Interviewer: The target is a DUF1090 domain-containing protein from Pectobacteriaceae: MKLSPSKLSPSIIALSVLLSGHALANTANQVETCQQKAQDIQRQIDEARKHGNQNRISGLEKALDGVTTHCTDAGLAEKRQETIAEKRKDVAERQQELNESRQKGDDAEKILKRERKLAEAEQELRAAERGASQ

The starting nanobody, numbered sequentially along its chain, is: QVQLVESGGGSVQAGGSLRLSCAASGVTFSIFSMGWFRQAPGKQREFVAAILVAEGRAYYADSVKGRFTITRDNAKNTMYLQMDSLKPEDTAVYYCNANIEVSPPRSEDYWGQGTQVTVSS

The two are predicted to dock like this:
């Protein structure tokens, strides 16, 4: 059986959204699934309909069709791993810059700026590991 | 809104001491660092001292090492600068600075309005 279009990954997953409901399937702390993406787009469609915004409705319906047709949870997981790898590389680079700055005897202000940039990169990595950021 | 309020400035004779305070309020997320910069008339603002909030590590400009001590009370979001052995060259407006998260992971610098320190010879 092929890995990529499992019964949980393809557009059939969008149909499974109706069976799972939304009460206990996802929390704010869990990684985004294709089901959650579709639900979020549907909520935006419903809101746009309340205001009669036909251009926004049309654009959101295209986005929903794209998700139901092409989104897979395996693809989302792969993209998330790529993002985590990028953020780990950023942390390593900021750490090396800080180490080099200390070894060169840079002044206190420059070292402080490197510490701030490292802290920012570390926070980005933690956010990517939680799946909370895009 | 985030506000930084300085206090403790004033006039002293050379060799004297002053203690500056900076209290941060309106902080929603974490403070990465707090510190002091100063600006004398006709000069660019220069770094004086800073403290990293999580580690407690302090950094000092060479011109103030051994004379100035920065400390922080984490419970009060308040930073202190003890200035000993003051020299006329220390005369400046002292500005509190804090680097504060605004939308994690992004942070911004915030500044107080400044407090005057005058050291007479």
């Amino acid at each position: 059986m092929k890995l990529s279009p499992s019964k949980l990954s393809p557009s059939i997953i969008a149909l499974s959204v109706l069976l799972s409901g939304h009460a206990l399937a996802n929390t704010a702390n869990q990684v985004e699934t294709c089901q959650q993406k579709a639900q979020d787009i549907q909520r935006q469609i419903d809101e746009a309909r309340k205001h009669g915004n036909q251009n926004r409705i049309s654009g959101l319906e295209k986005a929903l069709d794209g998700v139901t047709t092409h989104c897979t949870d395996a693809g989302l997981a792969e993209k998330r791993q790529e993002t985590i790898a990028e953020k780990r590389k950023d942390v390593a680079e900021r750490q090396q810059e800080l180490n080099e700055s200390r070894q060169k005897g840079d002044d206190a202000e420059k070292i402080l700026k490197r510490e701030r940039k490292l802290a920012e990169a570390e926070q980005e990595l933690r956010a990517a590991e939680r799946g909370a950021s895009q | 809104q985030v506000q930084l309020v300085e206090s403790g400035g004033g006039s002293v004779q050379a060799g004297g001491s002053l203690r500056l305070s900076c209290a941060a309020s309106g902080v929603t997320f974490s403070i990465f660092s707090m510190g002091w910069f100063r600006q004398a008339p006709g000069k660019q603002r220069e770094f004086v001292a800073a403290i990293l909030v999580a580690e407690g590590r302090a950094y000092y400009a060479d011109s103030v090492k051994g004379r100035f001590t920065i400390t922080r009370d984490n419970a009060k979001n308040t930073m202190y600068l003890q200035m000993d052995s003051l020299k006329p060259e220390d005369t400046a407006v002292y500005y509190c600075n804090a680097n504060i998260e605004v939308s994690p992971p992004r942070s911004e610098d915030y500044w107080g309005q400044g407090t005057q320190v005058t050291v007479s010879s």

Designer: All structures and effects on binding here are computed, and none is measured.

Interviewer: The first mutant has glycine in place of Phe29 in CDR1, with phenylalanine for Asn99 and leucine for Val102 in CDR3. Only Asn99 has a steady contact, against the target's Arg116. What happens?

Designer: The modelled interface improves, and this becomes the parent for further mutations. Phe99 still rests on Arg116, and the binder's Pro104 and Ser107 reach the target's Gln123. An aromatic ring may suit arginine's long, flat-ended side chain, but the three mutations aren't separated.

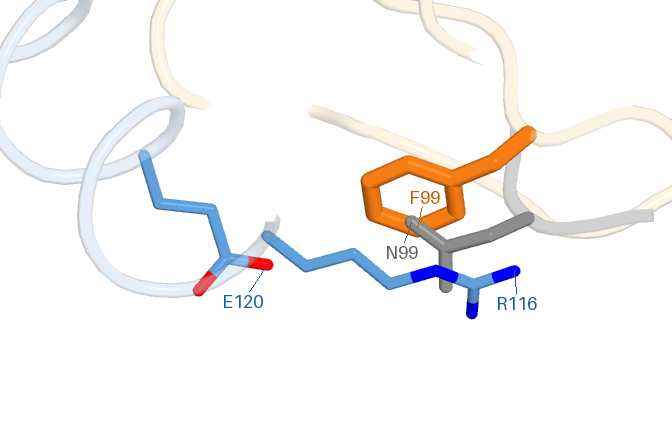
Phenylalanine in place of Asn99 near the target's Arg116 and Glu120, with the old side chain gray, the new one orange and target residues blue. These views use one predicted model apiece and draw its polar contacts as dashes; the description keeps to bonds found in a majority of the models.

Interviewer: What about aspartate in place of Ser33, a CDR1 residue that now only grazes the target's Arg116?

Designer: It is predicted to bind better and is carried forward. Asp33 forms a salt bridge with Arg116 and lies against the target's Leu112, as does the binder's Ala50. Pairing opposite charges is the likely gain.

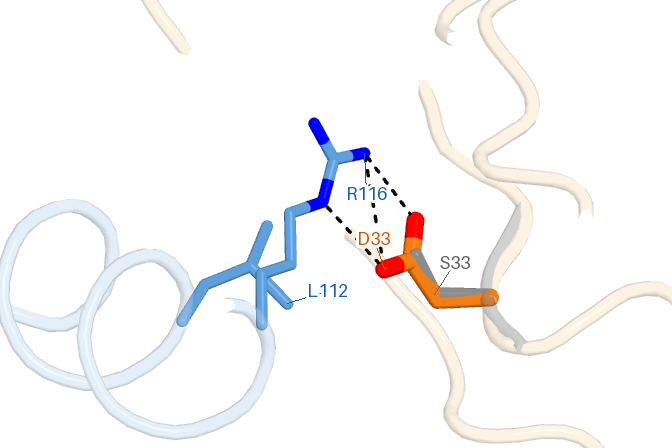
Aspartate in place of Ser33, overlaid near the target's Leu112 and Arg116.

Interviewer: In CDR2, Leu52 leans on the target's Glu115, and Arg57 sits near the target's similarly charged Arg102. Suppose they become isoleucine and leucine, respectively?

Designer: The calculation strongly disfavors that, so the parent stays. No reliable binding arrangement emerges. Removing a repulsion should help in principle, but Arg57 may also offset nearby acidic residues, or isoleucine's branching may fit poorly.

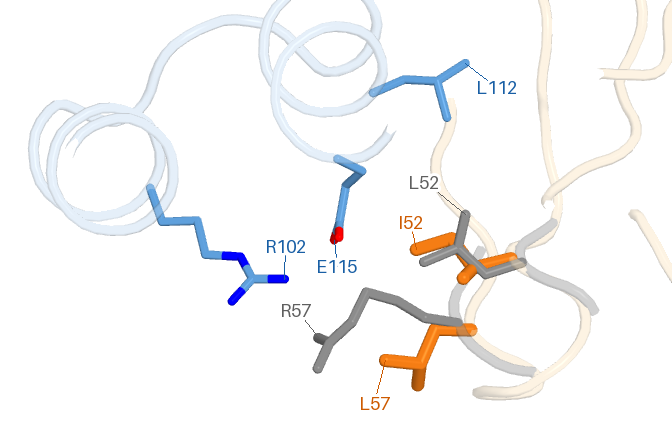
Leucine for Arg57 and isoleucine for Leu52, overlaid near the target's Arg102, Leu112 and Glu115.

Interviewer: And leucine in place of Arg106, which brushes the target's Gln123 from CDR3?

Designer: It scores level with the parent and isn't kept. Leucine makes the same glancing contact, while the binder's Pro105 slips off Gln123. Position 106 seems too peripheral for its charge to matter much.

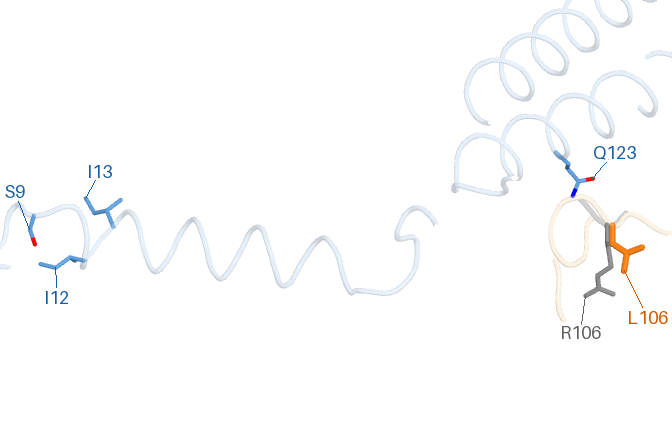
Leucine in place of Arg106, with the target's Ser9, Ile12, Ile13 and Gln123.

Interviewer: Take tyrosine in place of Phe32, serine for Asp33 and glycine for Pro104. In CDR1, Phe32 covers the target's Glu115, Arg116 and Ala119, and Asp33 pairs with Arg116. In CDR3, Pro104 rests on Gln123. How does that fare?

Designer: The modelled interface deteriorates, and we keep the parent. Tyr32 retains the ring contacts and hydrogen-bonds to Glu115's backbone, while Gly104's backbone bonds to Gln123. Ser33, however, offers Arg116 only a hydrogen bond. Losing the salt bridge is a plausible cause, given aspartate's earlier gain, though glycine may also loosen the loop.

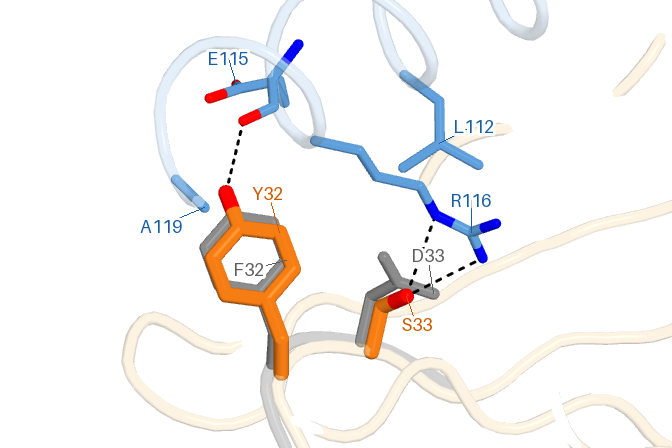
Tyrosine for Phe32 and serine for Asp33, with the target's Leu112, Glu115, Arg116 and Ala119.

Interviewer: What of proline in place of Ala50, valine for Tyr59 and methionine for Arg106? In CDR2, Ala50 meets the target's Leu112, while Tyr59 lies across Ala108, Ile111 and Glu115, hydrogen-bonding to the last. Arg106 skims Gln123.

Designer: That mutant scores far below the parent and is dropped. The model cannot place it with confidence. Valine lacks tyrosine's reach and hydroxyl, and proline could distort the strand at position 50, so either might be responsible.

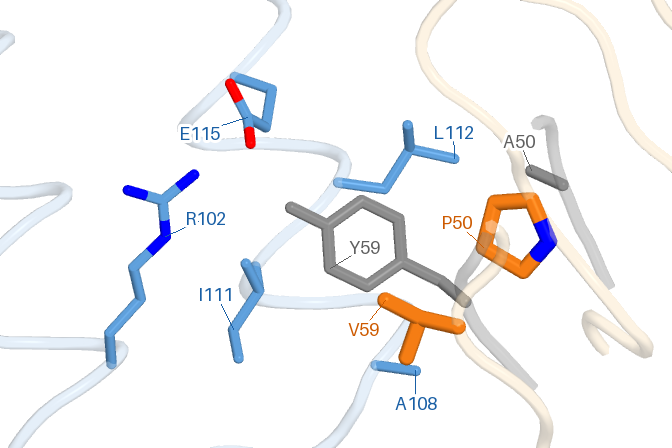
Valine for Tyr59 and proline for Ala50, overlaid near the target's Arg102, Ala108, Ile111, Leu112 and Glu115.

Interviewer: Another mutant combines leucine in place of Arg57, lysine for Phe99 and alanine for Pro105. Those binder residues sit, respectively, near the target's Arg102, on Arg116 and Glu120, and on Gln123 and Glu124. What is predicted?

Designer: Much worse binding, so the parent stands. There is no trustworthy complex to inspect. Lysine would bring positive charge beside Arg116, but Leu57 also appeared in an earlier disfavored mutant, so the cause stays open.

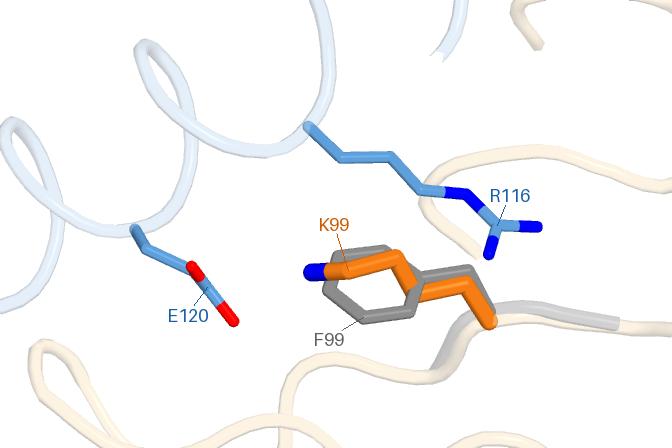
Lysine in place of Phe99, overlaid near the target's Arg116 and Glu120.

Interviewer: How about tryptophan in place of Phe32, isoleucine for Phe99 and serine for Asp109? Both rings touch the target's Arg116, and Asp109 forms a salt bridge to it from CDR3.

Designer: Together they are expected to hurt badly, and none is adopted. The nanobody finds no convincing placement. Reshaping so much around Arg116 at once may be too disruptive, which says little about each mutation alone.

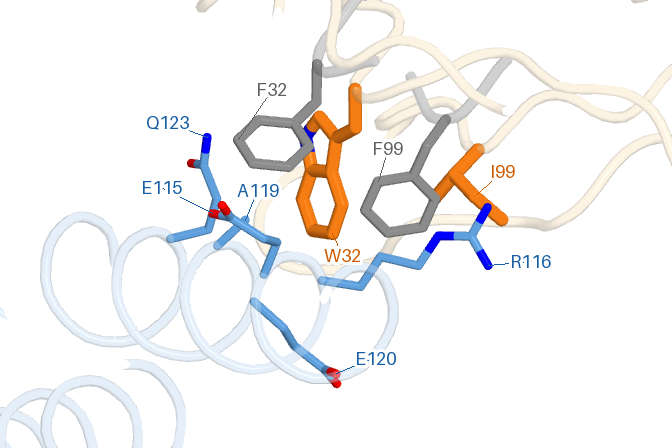
Tryptophan for Phe32 and isoleucine for Phe99, with the target's Glu115, Arg116, Ala119, Glu120 and Gln123.

Interviewer: Consider arginine in place of Phe32, alanine for Leu52 and histidine for Arg106. Phe32 spans the target's Glu115, Arg116 and Ala119, Leu52 meets Glu115, and Arg106 grazes Gln123. Where does that land?

Designer: Far below the parent in the calculation, so it is set aside. Its docking is too uncertain to read contacts from. Arg32 might repel the target's Arg116, and alanine might leave a gap beside Glu115.

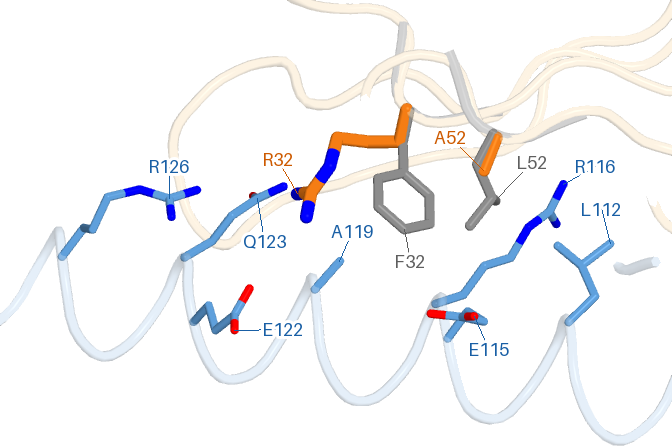
Arginine for Phe32 and alanine for Leu52, overlaid near target residues including Glu115, Arg116 and Ala119.

Interviewer: What does arginine in place of Pro105 do on its own? The proline lies against the target's Gln123 and Glu124.

Designer: The prediction hardly moves, and proline stays. Arg105 makes no lasting contact, even with the acidic Glu124 available. That suggests the proline's packing contributes little.

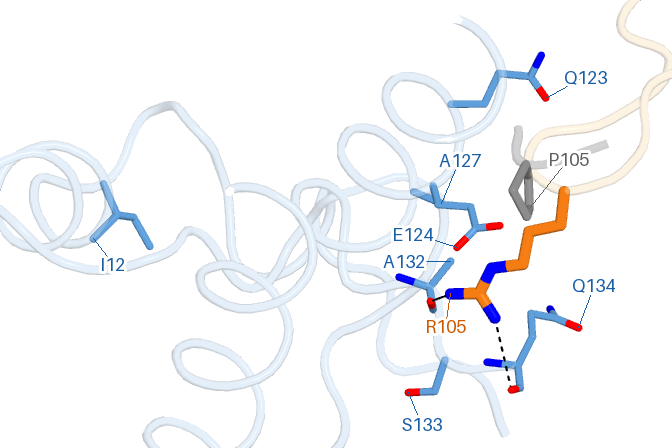
Arginine in place of Pro105, with target residues including Gln123, Glu124 and Ala127.

Interviewer: And leucine in place of Tyr59 with tyrosine for Asp109? Tyr59 contacts the target's Ala108, Ile111 and Glu115, and Asp109 pairs with Arg116.

Designer: This pair is predicted to bind worse, leaving the parent in place. Leu59 touches Ile111 and Leu112 but gives up Ala108 and the hydrogen bond to Glu115. Tyr109 trades the salt bridge for packing on Arg116 and a hydrogen bond to Glu120, and the binder's Glu101 pairs with the target's Arg126. The new contacts apparently don't make up for the lost ones.

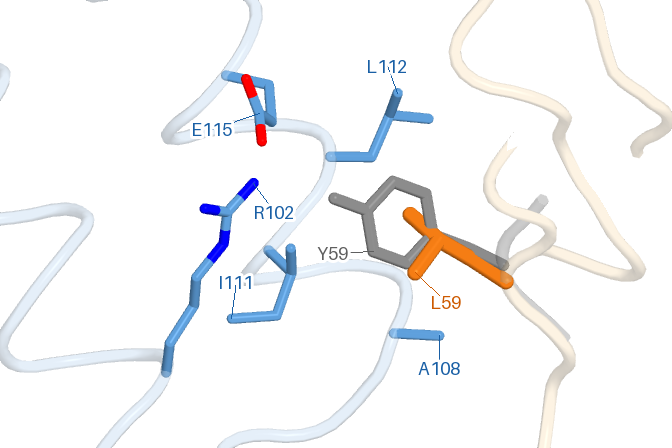
Leucine in place of Tyr59, with the target's Arg102, Ala108, Ile111, Leu112 and Glu115.

Interviewer: In CDR3, Glu101 packs against and hydrogen-bonds to the target's Gln123, while Asp109 has its salt bridge to Arg116. What if leucine takes the place of Glu101, and serine that of Asp109?

Designer: The calculation favors it, and it becomes the parent. Leu101 only skims Ala119, Glu120 and Gln123, and Ser109 hardly reaches Arg116. Elsewhere, the binder's Pro104 gains the target's Ala127, Ser107 hydrogen-bonds to Glu120, and Pro105 leaves Gln123. The mutated residues' own contacts don't explain the gain. Perhaps shedding two negative charges helps the loop settle near the target's Glu120 and Glu124. Either way, the Asp109 salt bridge appears dispensable here.

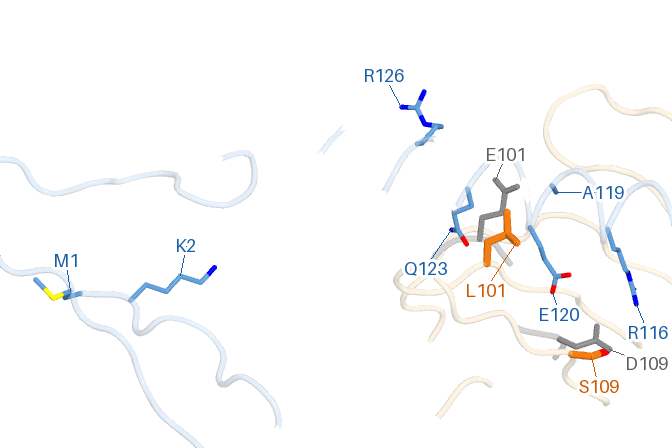
Leucine for Glu101 and serine for Asp109, with target residues including Arg116, Ala119, Glu120 and Gln123.

Interviewer: Back in CDR2, what follows from aspartate in place of Ala50 and valine for Leu52, which rest on the target's Leu112 and Glu115, respectively?

Designer: The modelled interface deteriorates sharply, so the parent is retained. The nanobody shifts, with Asp50 hydrogen-bonding to the target's Asn53 and Val52 touching Asn55, while the binder's Phe47 loses Ala108. A charge against nonpolar Leu112 is probably costly, though the shorter valine may contribute.

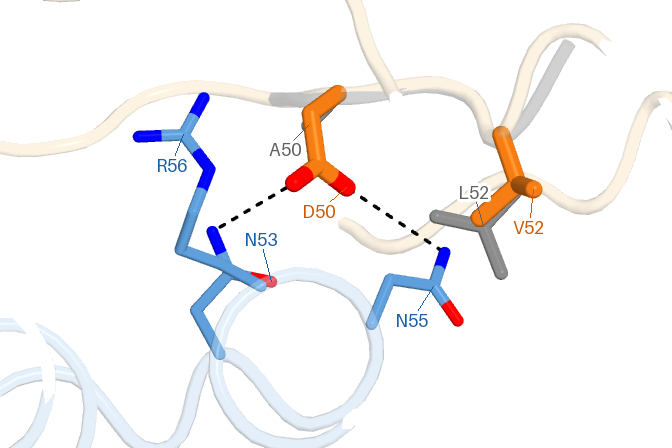
Aspartate for Ala50 and valine for Leu52, overlaid near the target's Asn53, Asn55 and Arg56.

Interviewer: What about valine alone in place of Phe32, the ring over the target's Glu115, Arg116 and Ala119?

Designer: It makes little predicted difference and isn't taken up. Val32 keeps only Ala119, but the binder's Leu101 now packs against Ala119 and Glu120, perhaps compensating. A ring seems optional at position 32 in this parent.

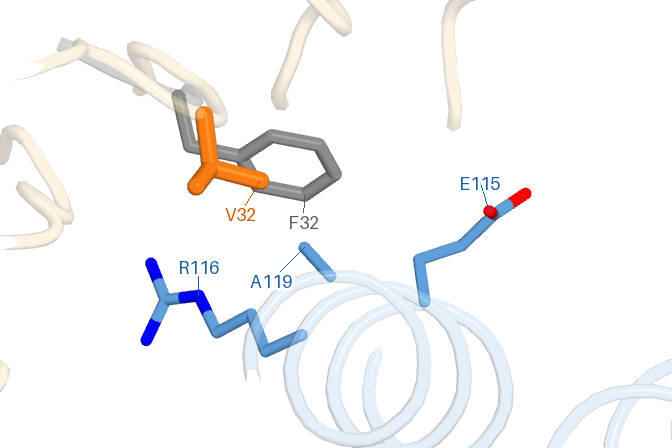
Valine in place of Phe32, with the target's Glu115, Arg116 and Ala119.

Interviewer: And aspartate in place of Phe99, which lies on the target's Arg116 and Glu120?

Designer: That is expected to hurt greatly, and phenylalanine stays. Asp99 touches Arg116 without a salt bridge, and the nanobody shifts, losing target contacts from Ala50, Tyr59 and Pro104. Aspartate probably offers too little surface and brings negative charge too close to Glu120.

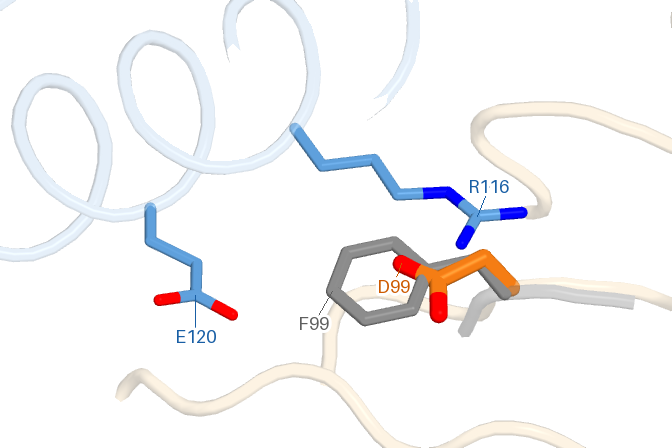
Aspartate in place of Phe99, with the target's Arg116 and Glu120.

Interviewer: Which design comes out best overall?

Designer: The one carrying Gly29, Asp33, Phe99, Leu101, Leu102 and Ser109. It is predicted to bind far better than the starting nanobody, with moderate confidence in the interface.

Its sequence is: QVQLVESGGGSVQAGGSLRLSCAASGVTGSIFDMGWFRQAPGKQREFVAAILVAEGRAYYADSVKGRFTITRDNAKNTMYLQMDSLKPEDTAVYYCNAFILLSPPRSESYWGQGTQVTVSS

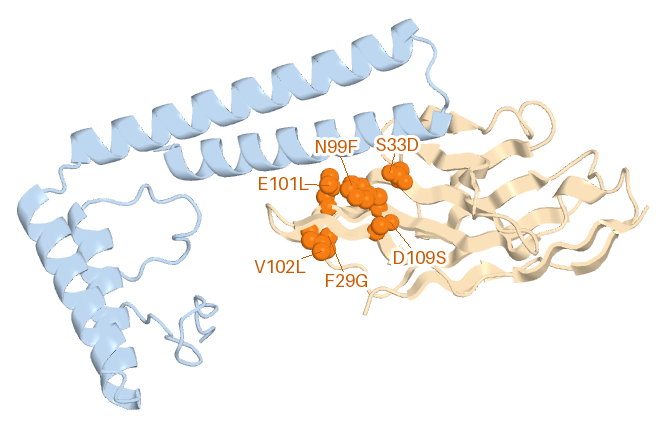
The final complex, with the target pale blue, the binder pale orange and side chains that differ from the start as orange spheres.

Interviewer: So what does this target want from a binder?

Designer: The predictions favor covering its helical surface from Ala108 to Ala127, centered on Arg116. That arginine is best served by aspartate at binder position 33 and phenylalanine at 99, the two choices supported by single mutations, with Asn97 adding a hydrogen bond.

Around the target's Ala108, Ile111, Leu112 and Glu115, they favor keeping the framework's Phe47, a small nonpolar residue at 50, leucine at 52 and tyrosine at 59 for both packing and hydrogen bonding. Arg57 also seems worth keeping, although the evidence in CDR2 comes only from combined mutations. Toward the target's Glu120 and Gln123, they favor uncharged residues at binder positions 101 and 109, taken as a pair. Positions 32, 105 and 106 each tolerate a substitution without gain.

The modelled results argue against charge at 99, probably against charge or proline at 50, and against adding an acid merely because Arg116 is near, since the target's neighboring glutamates may repel it.